Side-chain swaps in a nanobody against an ArsR family regulator

The target is an ArsR family transcriptional regulator from Staphylothermus.

Target sequence: MDIRRVLESENDPDKLLGDILRVLAMYRKLWVSEIISEIASLRKTLGEEEVGEEQVREALYKLMNENIVVGDRRTRTTFRGSVEEYLVELNITSDLANLINRDERLRKYLTEKYEALKQLSEK

Starting nanobody, numbered sequentially along the chain: DVQLVESGGGLVQPGGSLRLSCAASGDISSINFTGWYRQAPGKQRELVATILYFGITLYADSVKGRFTISRDNAKNTVYLQMNSLRPEDTAVYYCNAADFETASATQDYWGQGTLVTVSS

Co-folded model of the target and the binder:
């Protein structure tokens, strides 16, 4: 998988692969359900159409199969009880870090999300 | 727990420069966001600049081109180089570290603040 092509793409499915990398770059680790939620937030924040949960899972498993992201299966406690879920993180390389650092789409999302987080913390 | 201590504030004339330092008591290289906020009297605290653990930097529009954020991981220190200072930059500047282990497990650490006064 060509990471530069994925991060530069304006069209799904490559855009979705890139967006998973973007949300994982904001956090050290995300549960699969959190990745799905963050993708929805990213698309909404940027005024774009939603992506189906199944599409996100398929893209995520592709990234895991290619060792671009690493999944650790763990038990998670939720309000409905304990469930098994992958906790996912980027497999960081110098090339990936450099590409993410220059990524305009992530910079725009971070700017808008960071302002929202700031407003909440000021209460 | 991470403790943050700011230094480098003071009184400076318009057009002058200051360099703020934020020394951390723990390893900040993996903390998601480390950076600077400021609060002028009677105003809300606002983002000045932040740096992510990858090294991506974000700046408020009001400081772009004048301020530079940097990080020295060996010293666990974040710096804010402030050039071409203006009276509207007068504020208490706070160091912040936002650690997002996951989206549902977050912690904020704040310094005490250092006063920057820009006046003729």

All structures and binding effects described here come from computation rather than experiment.

The first candidate carries F33->V in CDR1, which is predicted to impair binding. The original ring lies against the target's helical residues L110 and Y114, and with valine the complex cannot be modelled reliably. The shorter side chain may leave that surface poorly covered in the starting arrangement.

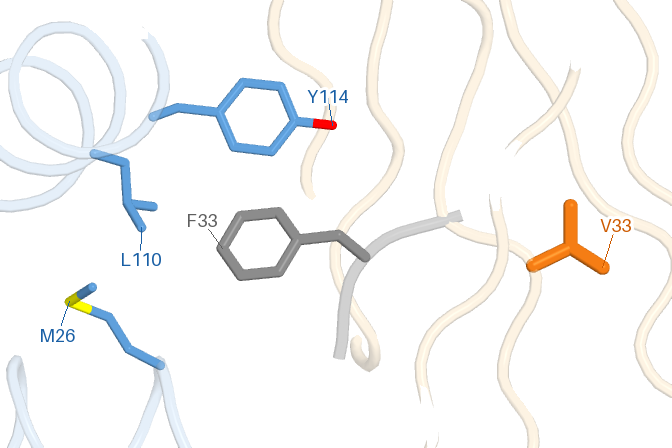
F33->V overlaid on the earlier pose near target M26, L110 and Y114, with the old side chain in gray, the new one in orange and target residues in blue. Here and below, any dashes link polar atoms that lie close in one sampled model; a bond that most other predictions lack is treated as absent in the text.

In CDR2, F54->D is also predicted to impair binding. The phenylalanine occupies a nonpolar patch formed by the target's A25, L90, I92, A97 and I100. The aspartate variant yields no dependable structure, plausibly because a negative charge gives up water there without finding a partner.

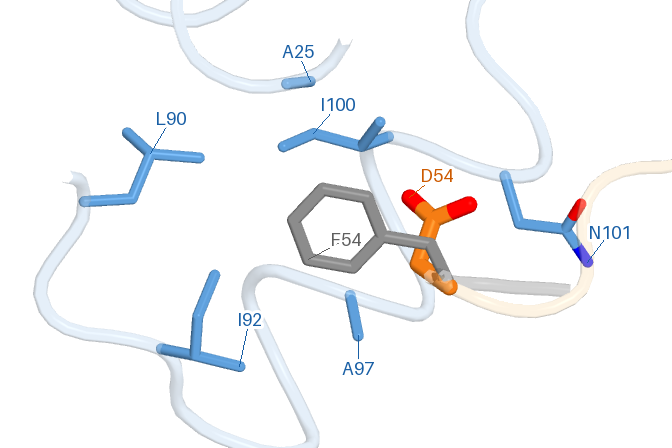
F54->D overlaid on the earlier pose, with target A25, L90, I92, A97 and I100.

The CDR3 swap E101->R is predicted to improve binding. The glutamate pairs with target K29 only through the backbone, whereas arginine rests against target Y27 and L30 and forms a salt bridge with E34. Reversing the charge probably suits this acidic stretch of helix. The nanobody also repositions, bringing its N32 and F33 against target Y27 and drawing its F54 away from target A97 and I100. This candidate becomes the best design so far.

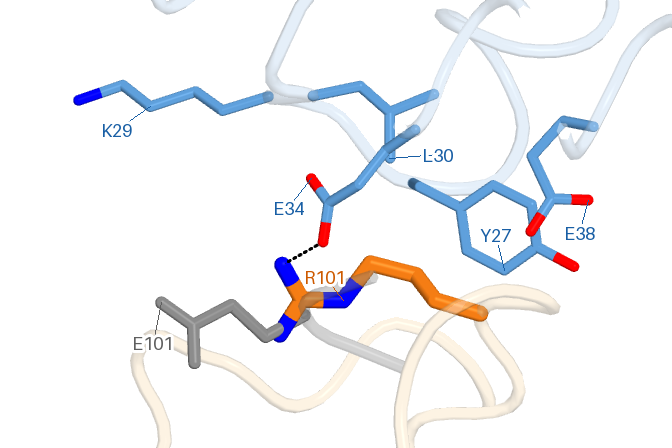
E101->R, with the old binder overlaid on the new pose near target Y27, K29, L30, E34 and E38.

With I28->T in CDR1, the prediction is impaired binding. The isoleucine has no persistent contact with the target, and threonine only grazes the target's R28. Elsewhere, the binder's F33 loses target Y27 and L110, and its L58 also leaves L110. The effect may therefore be indirect, through the shape of the loop. I28 is retained.

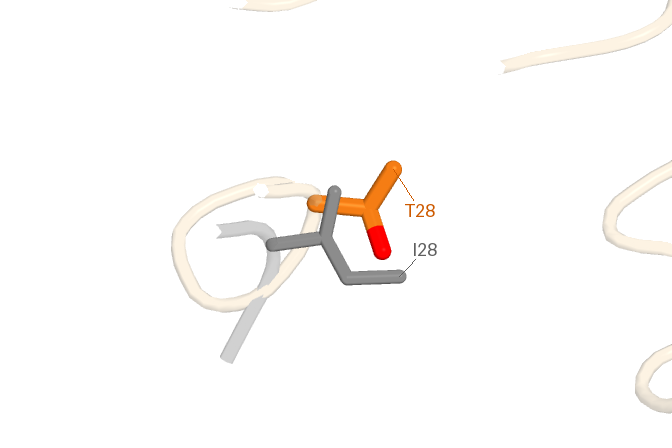
I28->T, with no target residue near enough to be drawn.

The next candidate, L58->F in CDR2, is predicted to leave binding essentially unchanged. Leucine touches target L110 and Y114, while phenylalanine meets T111 instead. One contact surface seems to be traded for another of similar value, and the leucine stays.

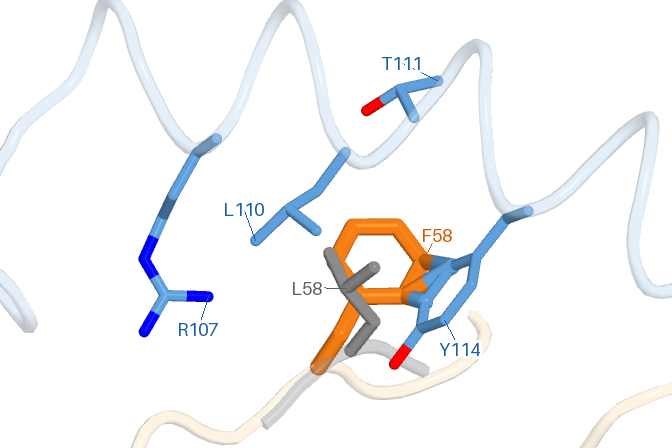
L58->F beside target R107, L110, T111 and Y114.

Returning to position 54, F54->S is predicted to improve binding. By this stage the ring contacts only A25 and I92 of the target. Serine stays against A25 and hydrogen bonds to its backbone. The neighbouring binder residue Y53 gains a hydrogen bond to the backbone of target L24, along with contacts to A25 and M26. A small, neutral hydroxyl appears to let the loop settle against this helix without the cost of aspartate's charge. The swap joins R101 in the best design so far.

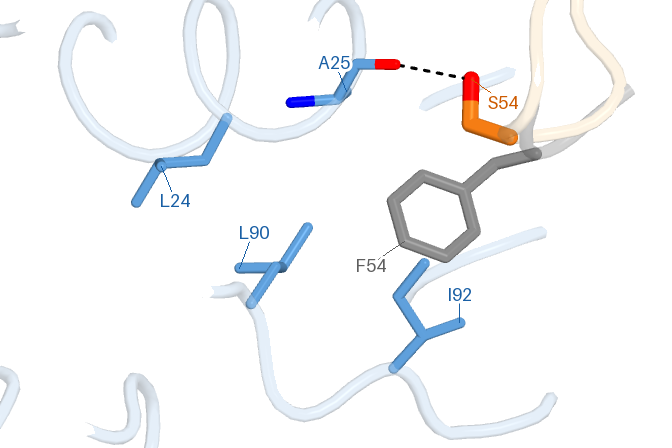
F54->S beside target L24, A25, L90 and I92.

F100->L in CDR3 is predicted to impair binding. The phenylalanine lies against target Y114 and L117, while its backbone hydrogen bonds to Y27 and K113. Leucine contacts Y27 and Y114, with a backbone hydrogen bond to the latter, but gives up L117. As the nanobody moves, CDR1 makes new hydrogen bonds around target Y27 and R28, while the binder's F33 and L47 lose target L110 and Y114, respectively. Poorer coverage of that helix may outweigh the gains, and the swap is set aside.

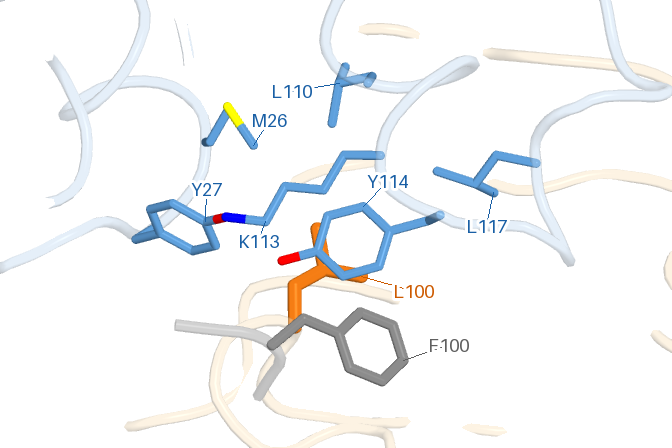
F100->L among target M26, Y27, L110, K113, Y114 and L117.

The following candidate combines L52->F and Y53->L in CDR2 with F100->L, and together they are predicted to improve binding. F52 keeps the leucine's contacts with target M26 and L110 and extends to A25 and L106, spanning nonpolar residues on separate helices. L53 gives up the tyrosine's broad contact and its hydrogen bond to target L24, but lies against Y27 and pairs backbone to backbone with M26. L100 contacts target Y27. In the adjusted pose, the binder's framework residues Y37 and L47 meet target Y114 and L110, respectively.

Because F100->L is unfavorable alone, the gain presumably comes from the CDR2 swaps or from the combination, and no single swap can be credited. All three enter the best design so far.

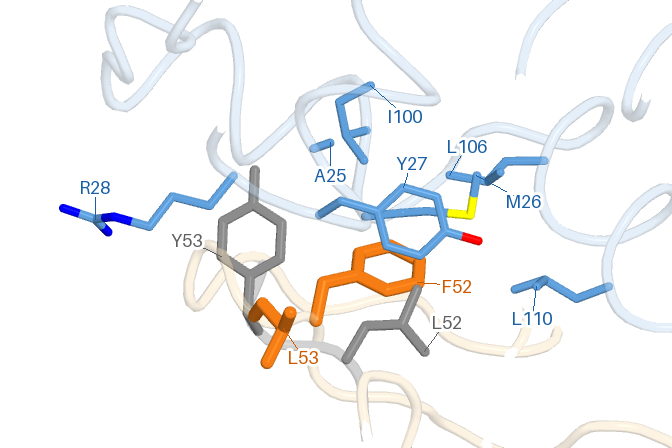
Y53->L and L52->F among target A25, M26, Y27, R28, L106 and L110.

L58->S is predicted to impair binding severely. Leucine now sits against target L106 and R107, whereas serine only brushes R107. The nanobody reorients, and despite some new contacts, its F33 and L47 lose target L110 and its F52 loses A25. Since phenylalanine is tolerated here in an earlier design, the position seems to need nonpolar bulk. L58 is kept.

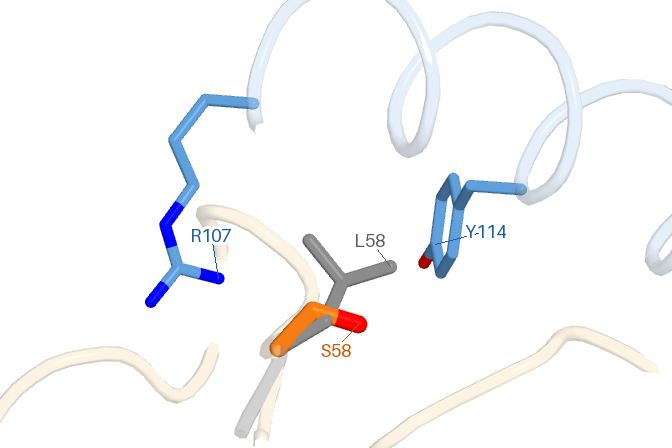
L58->S, with the old binder overlaid on the new pose near target R107 and Y114.

For S54->A, the calculation again points to impaired binding. Alanine still touches target A25 but cannot make serine's hydrogen bond to its backbone. The contact with target R28 also disappears, and the nanobody adopts another pose. This suggests that the hydroxyl matters as well as the small size, and S54 remains.

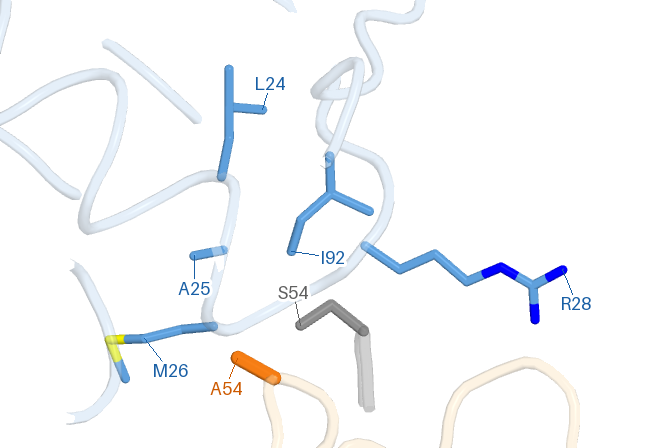
S54->A near target L24, A25, M26, R28 and I92.

Three CDR3 swaps, L100->F, R101->G and A103->I, are jointly predicted to impair binding sharply. F100 adds target K113 to the contact with Y27, and I103, like the alanine it replaces, only skims the target. Glycine removes the arginine's salt bridges to target E34 and E38 and its contact with Y27. That loss is a likely cause, although added backbone flexibility or the other swaps may contribute. None is carried forward.

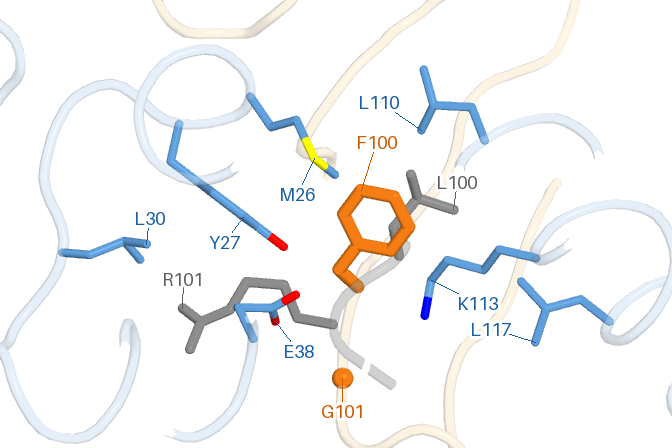
L100->F and R101->G near target Y27, L30, E38, L110, K113 and L117.

A candidate with T57->F in CDR2 and L100->Y and A103->M in CDR3 is predicted to impair binding by a wide margin. F57 keeps a backbone hydrogen bond to the target's N101 but lacks the one made by threonine's hydroxyl. Y100 contacts target Y27 much as leucine does, and M103 makes only glancing contact with S37 and E38. The binder's N32, F33 and S54 also lose target Y27, L110 and R28, respectively. The added bulk appears to offer little in return, though the swaps cannot be judged separately, and all are dropped.

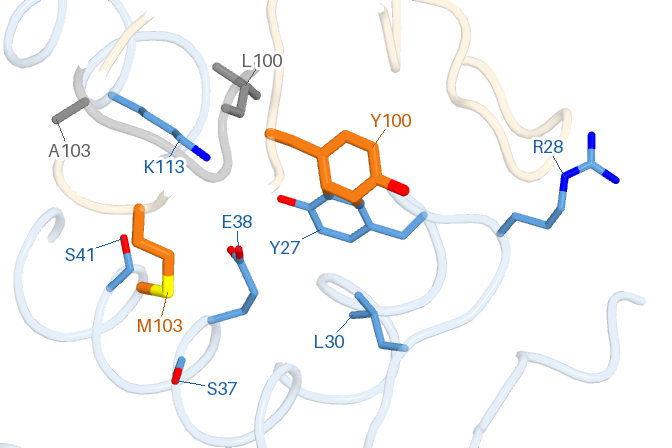
L100->Y and A103->M near target Y27, R28, S37, E38, S41 and K113.

F33->T has little predicted effect on binding. Threonine gives up the ring's contact with target L110 and only just reaches Y114. The binder's N96 gains a hydrogen bond and close contact with that tyrosine, while its R101 loses the salt bridge to target E34. Gains and losses may cancel. The contrast with valine in the starting design suggests that the need for a ring depends on the rest of the interface or on the replacement. F33 stays.

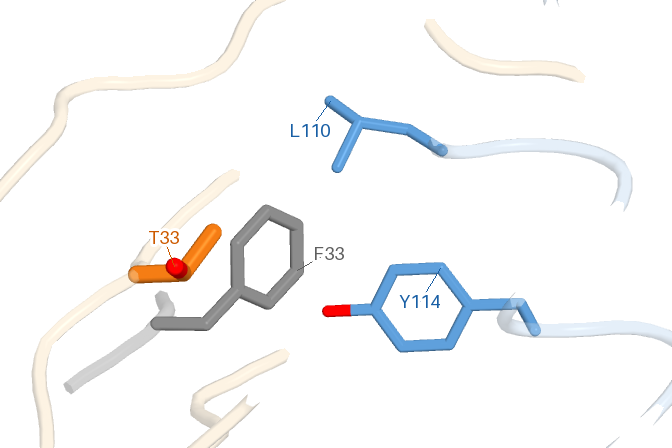
F33->T beside target L110 and Y114.

A large impairment of binding is predicted for R101->Q. Arginine lies against target Y27 and forms salt bridges with E34 and E38, while the glutamine variant gives no trustworthy model of the complex. Glutamine is polar but shorter and neutral, so this single swap supports a role for arginine's charge and reach. R101 is retained.

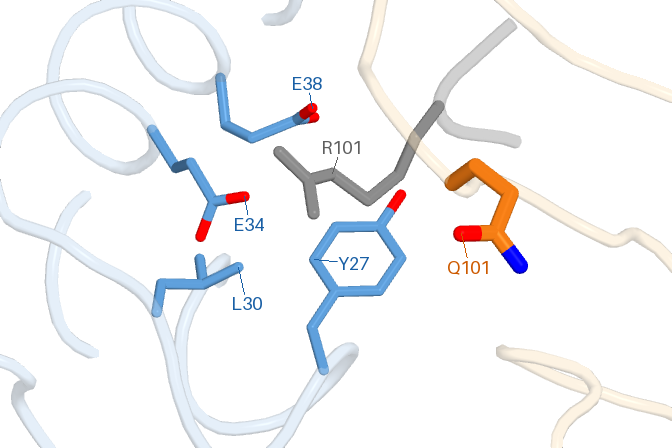
R101->Q overlaid on the earlier pose, with target Y27, L30, E34 and E38.

Combining L53->W, R101->N and T102->I is predicted to impair binding greatly. The nanobody binds in a new orientation, with tryptophan hydrogen bonding to the backbone of target L24 and A25 and reaching R28, L90 and I92. The leucine's backbone pairing with target M26 is gone, and neither N101 nor I102 of the binder maintains contact with the target. The broad tryptophan contact apparently cannot offset the lost salt bridges, although its own effect is unresolved. The candidate is discarded.

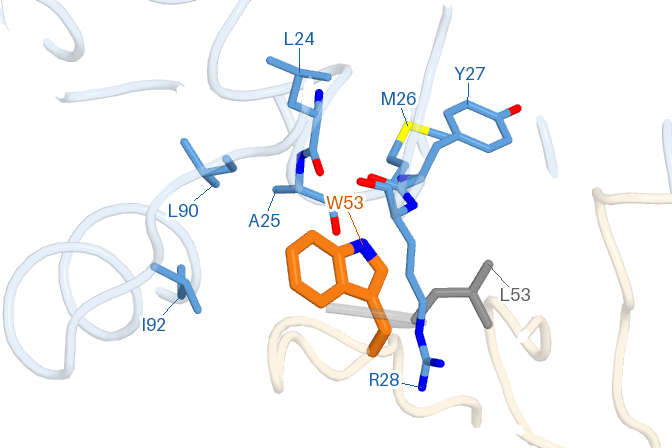
L53->W among target L24, A25, M26, Y27, R28, L90 and I92.

T50->P and S54->E in CDR2, together with R101->M, are predicted to impair binding heavily, and the complex cannot be placed with confidence. T50 has only a faint contact with target L110, but proline may distort the binder's backbone. Glutamate replaces the hydroxyl bonded to target A25 with a negative charge, and methionine cannot form salt bridges with target E34 and E38. Any of these could contribute, and none is kept.

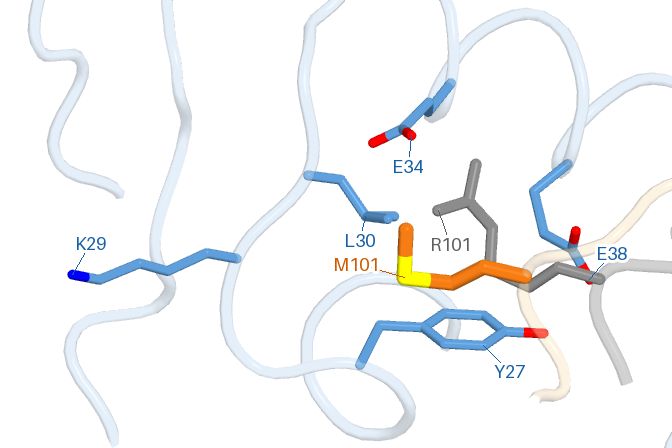
R101->M overlaid near target Y27, K29, L30, E34 and E38.

The CDR3 swap D99->N is predicted to improve binding. Neither residue keeps a consistent contact with the target in these models, so the contacts do not explain the gain. Removing a negative charge from a loop that faces target glutamates is one possibility. The swap is adopted.

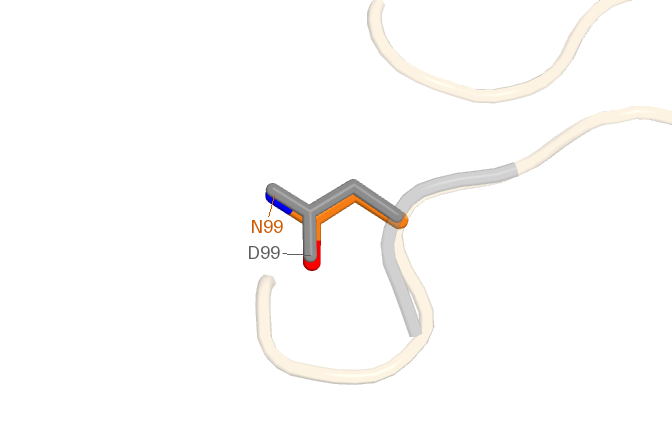
D99->N, with no target residue within drawing range.

The best design overall carries L52->F, Y53->L, F54->S, D99->N, F100->L and E101->R. It is predicted to bind far better than the starting nanobody, and its interface is modelled with confidence.

Final sequence: DVQLVESGGGLVQPGGSLRLSCAASGDISSINFTGWYRQAPGKQRELVATIFLSGITLYADSVKGRFTISRDNAKNTVYLQMNSLRPEDTAVYYCNAANLRTASATQDYWGQGTLVTVSS

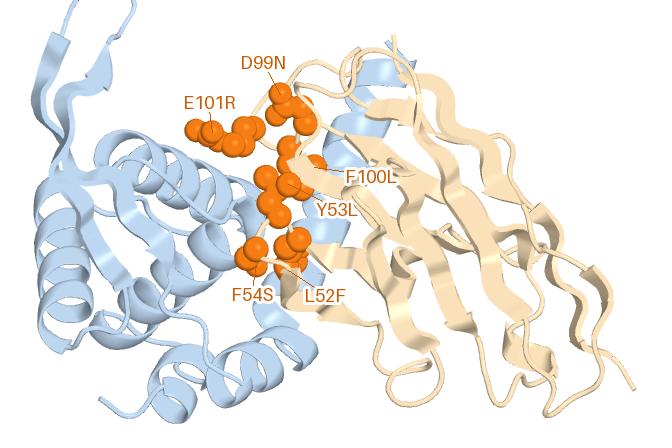
The final complex, with the target in pale blue, the binder in pale orange and side chains that differ from the start as orange spheres.

For this target, the predictions favor a binder that pairs a positive charge in CDR3 with a close-fitting CDR2. Arginine at binder position 101 reaches the target's E34 and E38 while resting against Y27. Position 54 does best with a small, neutral hydroxyl that hydrogen bonds to the backbone of target A25, and position 58 needs a sizeable nonpolar side chain near target L106 and R107. F52, L53 and L100 are favored as a set, with F52 spanning target A25, M26, L106 and L110 and L53 pairing with the M26 backbone. Around these, the binder's I56 covers the nonpolar patch at target I92, its T57 hydrogen bonds to target N101, and its framework residues Y37 and W110 meet target Y114.

The predictions argue against replacing R101 with a neutral or acidic residue, placing an acid or alanine at binder position 54, and shrinking L58 to serine. Swaps at positions 33 and 100 depend on context and are best assessed in the full design. Residues without direct contact also matter, with isoleucine preferred over threonine at binder position 28 and asparagine over aspartate at position 99.